The target is the copper resistance protein NlpE from Flavobacteriaceae, possibly a single domain of it: MKKILVSALLICGFSSCAQELTCADFKTGEFLIPADSLNAQSFKVTRKDGQQIELDEKGDETLVDIKYKDDCNYILTYNENSKNLDELARYINASGGIRVEVLKIEGDTLTYSGVIENDSLRYEMPGKLVKLK

The starting binder is a nanobody, numbered sequentially along its chain: QVQLVESGGGLVQPGGSLRLSCAASGSDGMIYQMGWYRQAPGEQRESVASMFISGSGKYADSVKGRFTISRDNAKNTVALQMNSLKPEDTAVYYCHAKTYGKVSSTDYWGQGTQVTVSS

Predicted structure:
Amino acid sequence: MKKILVSALLICGFSSCAQELTCADFKTGEFLIPADSLNAQSFKVTRKDGQQIELDEKGDETLVDIKYKDDCNYILTYNENSKNLDELARYINASGGIRVEVLKIEGDTLTYSGVIENDSLRYEMPGKLVKLK
Amino acid sequence: QVQLVESGGGLVQPGGSLRLSCAASGSDGMIYQMGWYRQAPGEQRESVASMFISGSGKYADSVKGRFTISRDNAKNTVALQMNSLKPEDTAVYYCHAKTYGKVSSTDYWGQGTQVTVSS
Repeated sequence: MKKILVSALLICGFSSCAQELTCADFKTGEFLIPADSLNAQSFKVTRKDGQQIELDEKGDETLVDIKYKDDCNYILTYNENSKNLDELARYINASGGIRVEVLKIEGDTLTYSGVIENDSLRYEMPGKLVKLK
Repeated sequence: QVQLVESGGGLVQPGGSLRLSCAASGSDGMIYQMGWYRQAPGEQRESVASMFISGSGKYADSVKGRFTISRDNAKNTVALQMNSLKPEDTAVYYCHAKTYGKVSSTDYWGQGTQVTVSS
């Protein structure tokens, strides 16, 4: 699917349409990974300086490192100093982390695909990141 | 959703062997740990054996050396080879899976298969 994009000039006549977010707008700030019919929990996410702090609904924090290939493509790895680093997190890190591709941005909502992959498995997890600030 | 289907239970004499098998189906999440629990009448459900996706396994002390867990990560199946069975191994055995990612639950359970060790 190529060139389906409706020009922003065709849809934006007033200042309310002028603020179209790009991948770069999601590199720093505060965000929400919302709960929905497919994900039982929500997470609050803070991104700064190549790091992501994830706060679950119980108040537990997870430290994640972000290595950008470009603004829309990056790798997440669990930070080794995270107090809740478990065997699964170490397995994911050993697999090369979570490879994230941004699929689209609509308003304040980024839709992404995250992939965990090694010789034994490939798991793709879709998700959304909603910009809060 | 993930569904777990056990097979291989039955009646066996003390000292005998059984092999339990469990197949996972469904497309939800990444299954990163599979294993077996058991529950005897009037007792709490207890862990018997589990295997992490990397191949590391754990066993209850009461079954070490007698039971062997194996897992095929590509097929999401787990088996429990039970040798030198004793009357105290009599229980309903449940397949268990832990999942990560886009899931409605982090833990999934089979319906159970009865193992009876009796002369």

All structures and binding effects described here come from calculation, and only experiments could confirm them.

## Mutant 1: CDR3 positions 100, 101 and 103

Together, Tyr100→Phe, Gly101→Ser and Val103→Pro are predicted to improve binding, and this mutant becomes the incumbent. Phe100 gives up a hydrogen bond to the target's Tyr78, keeps the nonpolar contacts with Leu88, Ile92, Ile116 and Met125, and adds Ile98. Ser101 forms a backbone hydrogen bond to the target's Asn39, while Pro103 rests against Ile33 and Phe43, where valine had hardly engaged the target.

The binder's Lys102 trades its earlier contacts for a salt bridge with the target's Glu54. In CDR1, Asp28 now meets the target's Leu38, and Gly29 makes a backbone hydrogen bond to Tyr123. CDR3 seems better seated, though no single change can be credited.

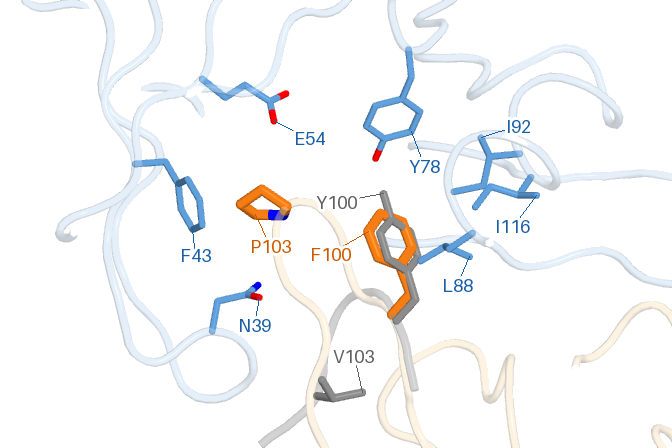
Tyr100→Phe and Val103→Pro near the target's Phe43, Tyr78 and Leu88, with old side chains in gray, new ones in orange and target residues in blue. The close-ups each come from a single predicted structure, whose polar contacts are dashed; some don't hold up in repeat predictions, and the text doesn't count them.

## Mutant 2: CDR3 position 101

Ser101→Leu is predicted to be harmless, but offers no gain, so serine stays. Leucine still touches the target's Leu38 and adds Met125, while the backbone hydrogen bond to Asn39 disappears. The extra nonpolar contact may roughly offset the lost bond.

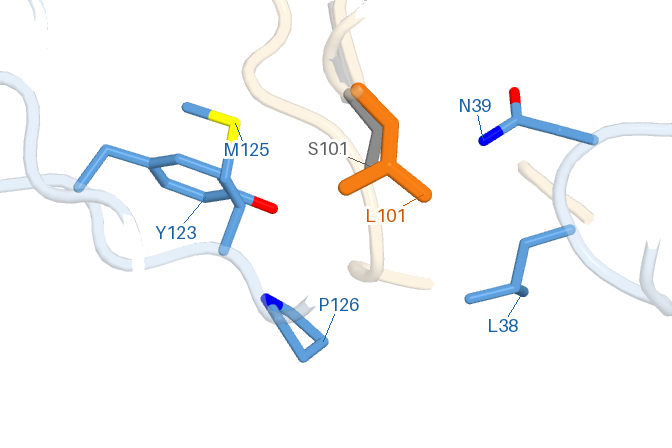
Ser101→Leu beside the target's Leu38, Asn39 and Met125.

## Mutant 3: CDR3 position 104

Ser104→Leu is predicted to weaken binding and is dropped. Serine hydrogen-bonds to the target's Asn39, whereas leucine lies against Asn39 and Phe43. A bulky hydrocarbon side chain may fit less comfortably than a small polar one beside this amide-bearing loop.

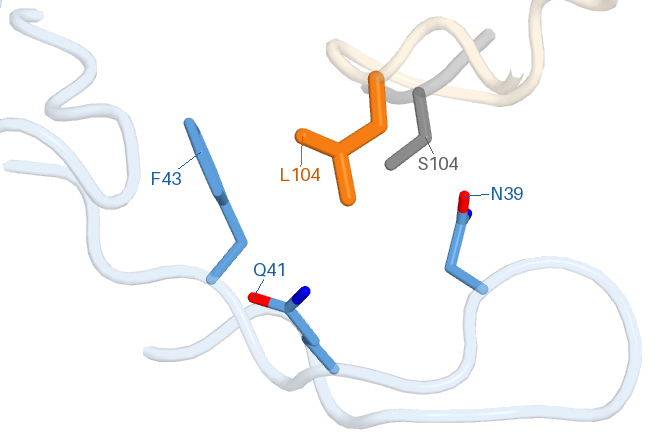
Ser104→Leu with the target's Asn39, Gln41 and Phe43.

## Mutant 4: positions 52, 53 and 100

Combining Phe52→Leu and Ile53→Tyr in CDR2 with Phe100→Leu is predicted to impair binding severely. In the incumbent, Phe52 covers the target's helical Glu87, Leu88 and Tyr91, and Ile53 touches Tyr91 and Leu121. The mutant cannot be placed reliably on the target, so its contacts are unknown. Losing two aromatic rings while enlarging position 53 plausibly spoils the fit.

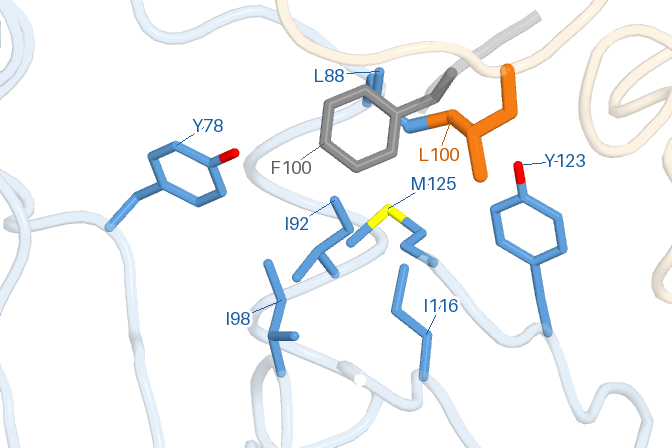
Phe100→Leu with the target's Leu88, Ile92, Ile98 and Ile116.

## Mutant 5: positions 52, 53 and 100

The milder-looking set Phe52→Tyr, Ile53→Leu and Phe100→Tyr is predicted to be very harmful. Tyr52 retains only the target's Glu87, losing Leu88 and Tyr91, and Leu53 keeps Tyr91 but loses Leu121. Tyr100 recovers its hydrogen bond to Tyr78 and gives up Ile98. The thinner CDR2 packing is a likely cause, although the three changes cannot be separated.

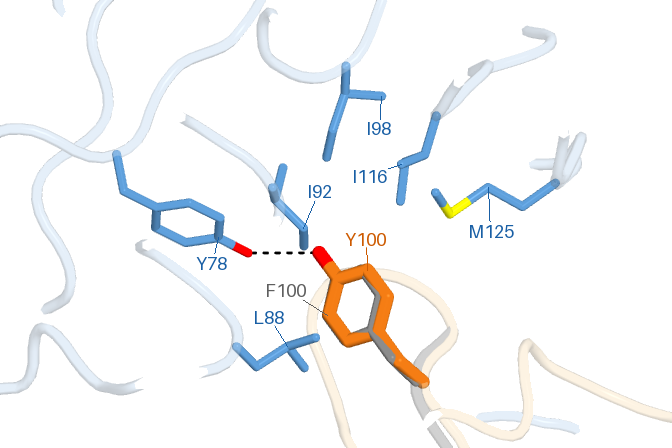
Phe100→Tyr among the target's Tyr78, Leu88, Ile92 and Ile98.

## Mutant 6: positions 29, 100 and 102

Gly29→Met, Phe100→Val and Lys102→His are jointly predicted to weaken binding greatly. Of the five target residues around Phe100, the short valine reaches only Leu88 and Met125. His102 replaces the salt bridge to the target's Glu54 with a hydrogen bond, and touches Met125 instead of Leu76. Met29 meets Leu38 but lacks glycine's backbone bond to Tyr123. An underfilled hydrophobic site at position 100 probably contributes to the loss.

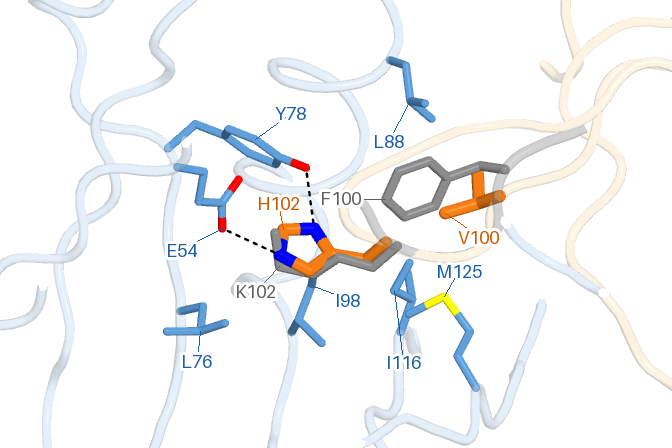
Lys102→His and Phe100→Val with the target's Glu54, Leu88, Ile98 and Met125.

## Mutant 7: positions 52, 100 and 104

The trio Phe52→Tyr, Phe100→Met and Ser104→Tyr is predicted to impair binding sharply, and the incumbent stands. No dependable bound arrangement emerges, so contacts cannot explain the result. The changes alter both phenylalanines that press on the target's Leu88 and put a large ring where serine bonds to Asn39, and any of them could be responsible.

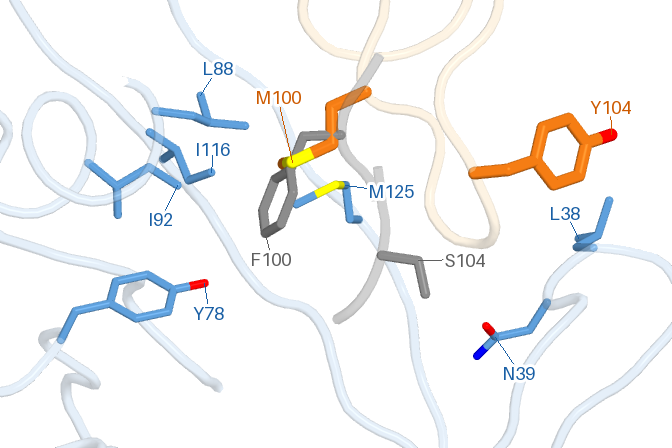
Phe100→Met and Ser104→Tyr with the target's Asn39, Leu88, Ile92 and Ile116.

## Mutant 8: CDR3 position 102

Lys102→Tyr is predicted to strengthen binding, making this mutant the new incumbent. Lysine pairs with the target's Glu54 and lies along Leu76 and Ile98. Tyrosine gives up the salt bridge but still packs against all three, and extends to Ile33, Tyr112 and Met125. It also hydrogen-bonds to Gln52 and Glu54, and through its backbone to Asn39.

This single change suggests that the site values shape above charge. An aromatic ring can cover the nonpolar surface of the target's strands while its hydroxyl serves their polar side chains.

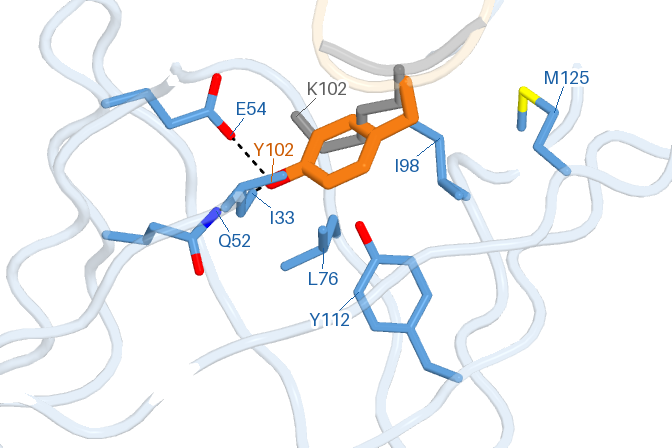
Lys102→Tyr amid the target's Ile33, Gln52, Glu54, Leu76 and Tyr112.

## Mutant 9: positions 29, 32 and 103

Gly29→Leu, Tyr32→Val and Pro103→Asn together are predicted to be strongly harmful. Leu29 only grazes the target's Tyr123, while Val32 still touches Leu88. Asn103 keeps Phe43, loses Ile33 and gains hydrogen bonds to Glu54 and Tyr78.

Further hydrogen bonds appear elsewhere, but three unchanged binder residues lose packing: Phe52 with the target's Tyr91, Phe100 with Ile98, and Tyr102 with Leu76. The new polar bonds apparently cannot pay for a looser hydrophobic fit.

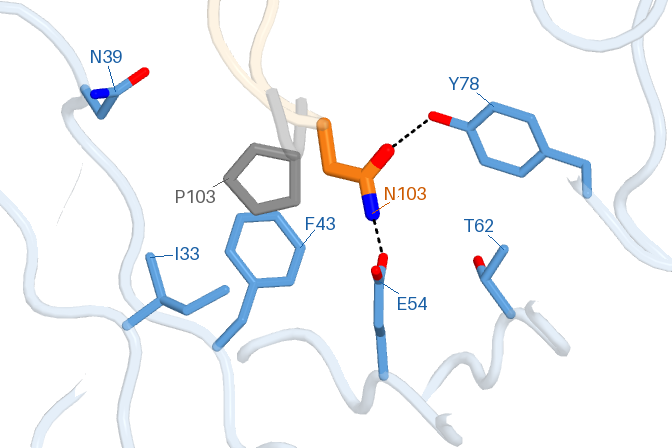
Pro103→Asn with the target's Ile33, Phe43, Glu54 and Tyr78.

## Mutant 10: CDR1 position 29

Gly29→Ala is predicted to leave binding essentially unchanged, and glycine is retained. The backbone hydrogen bond to the target's Tyr123 gives way to a faint contact, which suggests that this bond contributes little.

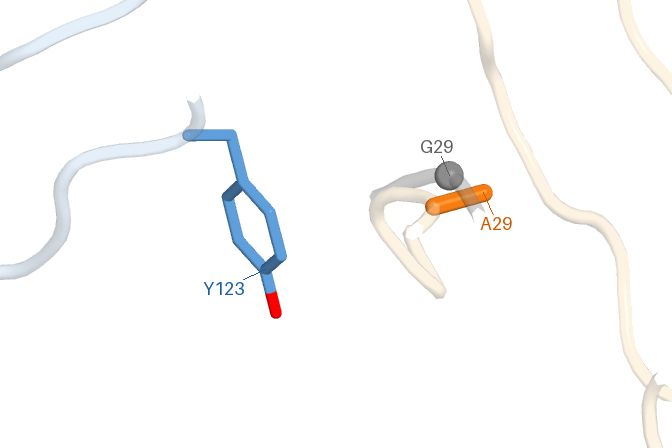
Gly29→Ala next to the target's Tyr123.

## Mutant 11: CDR1 position 27

Ser27→Ile is predicted to be harmless, with no benefit that would displace the incumbent. Neither side chain makes lasting contact with the target, so the added hydrophobic surface presumably has nothing to pack against.

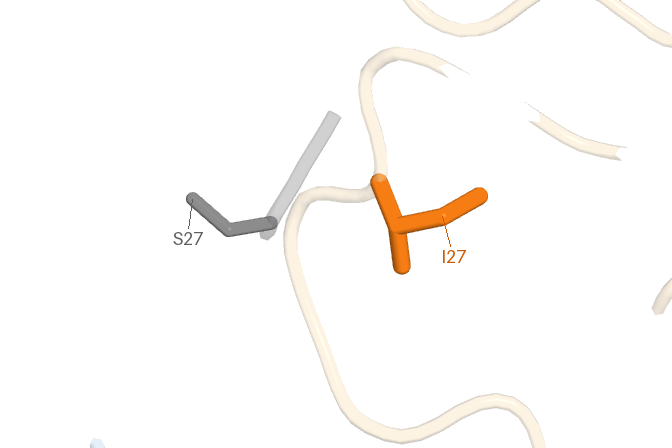
Ser27→Ile, with no target residue near enough to be drawn.

## Mutant 12: CDR1 position 32

Tyr32→Ile is predicted to impair binding, so tyrosine stays. Both residues touch the target's Leu88, and the only contact lost is between the binder's Met30 and the target's Ile116. The broad ring may cover Leu88 better or support neighboring binder residues, but the contacts leave the cause uncertain.

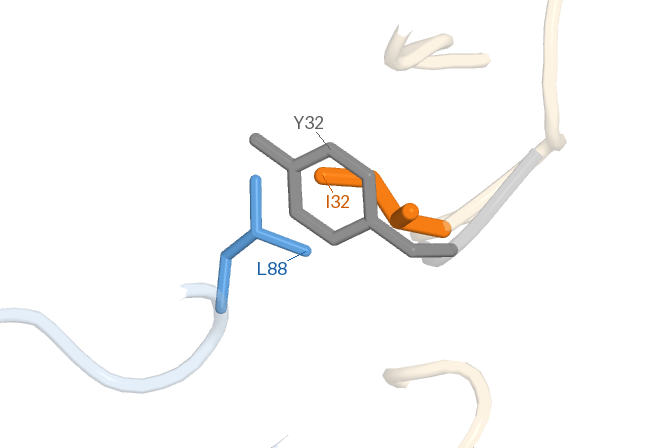
Tyr32→Ile against the target's Leu88.

## Mutant 13: positions 32, 102 and 103

As a group, Tyr32→His, Tyr102→Phe and Pro103→Lys are predicted to weaken binding substantially, and none is kept. His32 still meets the target's Leu88. Phe102 retains only Ile33 and Tyr112, with none of tyrosine's hydrogen bonds, and Lys103 keeps Phe43 but loses Ile33. The tyrosine hydroxyl may help hold the ring in place, though the accompanying changes could also dislodge it.

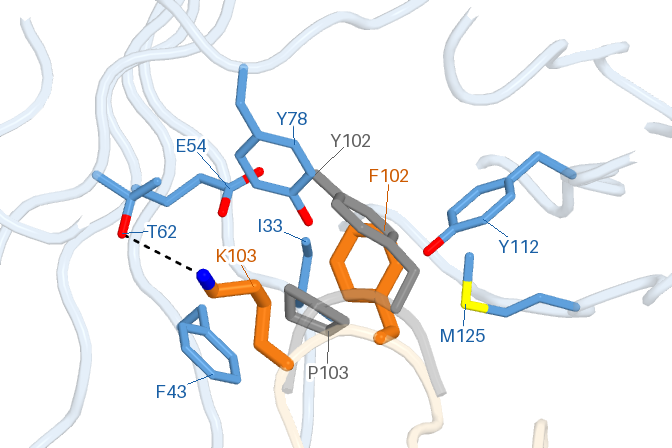
Tyr102→Phe and Pro103→Lys with the target's Ile33, Phe43, Glu54 and Tyr112.

## Mutant 14: CDR1 position 30

Met30→Leu is predicted to be neutral and is not adopted. Leucine preserves the packing on the target's Leu121 and Tyr123 but falls short of Ile116. That contact therefore looks dispensable, and its loss is unlikely to explain the Tyr32→Ile result by itself.

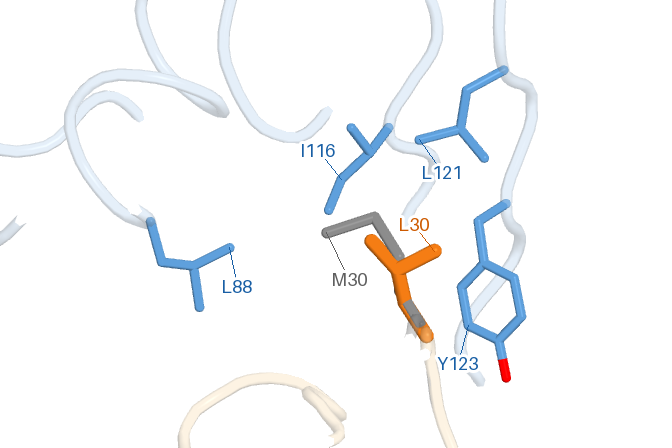
Met30→Leu with the target's Ile116, Leu121 and Tyr123.

## Mutant 15: CDR3 position 104

Ser104→Thr is predicted to make little difference to binding, and serine remains. In the incumbent, serine hydrogen-bonds to the target's Asn39 and touches Phe43, while threonine simply rests against Asn39. Since the bond can go without evident cost, leucine's earlier penalty more likely reflects its bulk or nonpolar character.

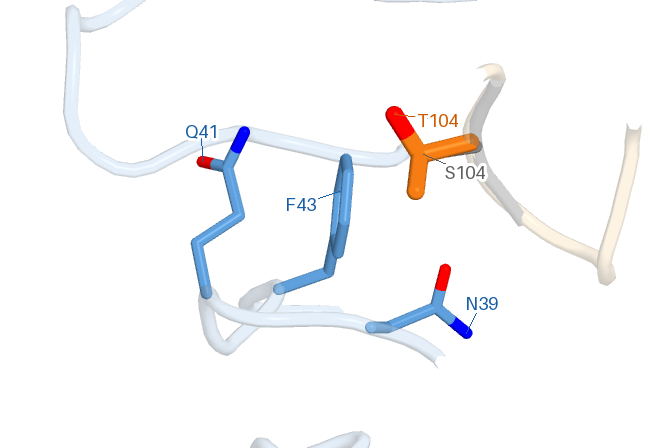
Ser104→Thr with the target's Asn39, Gln41 and Phe43.

## The final design and the target's preferences

The best design is mutant 8, which carries Tyr100→Phe, Gly101→Ser, Lys102→Tyr and Val103→Pro. It is predicted to bind far better than the starting nanobody, and its interface is modelled with confidence.

Final sequence: QVQLVESGGGLVQPGGSLRLSCAASGSDGMIYQMGWYRQAPGEQRESVASMFISGSGKYADSVKGRFTISRDNAKNTVALQMNSLKPEDTAVYYCHAKTFSYPSSTDYWGQGTQVTVSS

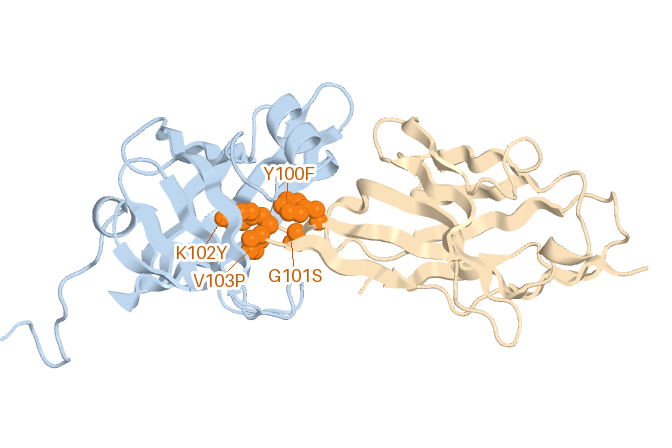
The final complex, with the target in pale blue, the binder in pale orange and the side chains that differ from the start as orange spheres.

The predictions favor two aromatic anchors in CDR3. Phe100 fills the hydrophobic site formed by the target's Leu88, Ile92, Ile98, Ile116 and Met125. Tyr102, the best-supported individual gain, combines broad packing with hydrogen bonds to the target's Gln52 and Glu54. Beside it, the binder's compact Pro103 covers the target's Ile33 and Phe43.

Against the target's helical Leu88 and Tyr91, the predictions favor keeping the binder's Tyr32, Phe52 and Ile53. Only Tyr32 is tested alone, so the evidence for positions 52, 53, 100 and 103 rests on combined changes.

There is more freedom elsewhere in the binder. Position 104 takes a small serine or threonine, 101 serine or leucine, 30 methionine or leucine, and 29 glycine or alanine, while 27 lies outside the interface. The predictions argue against bulk at 104, shrinking the aromatic side chains, and trading nonpolar packing for extra hydrogen bonds.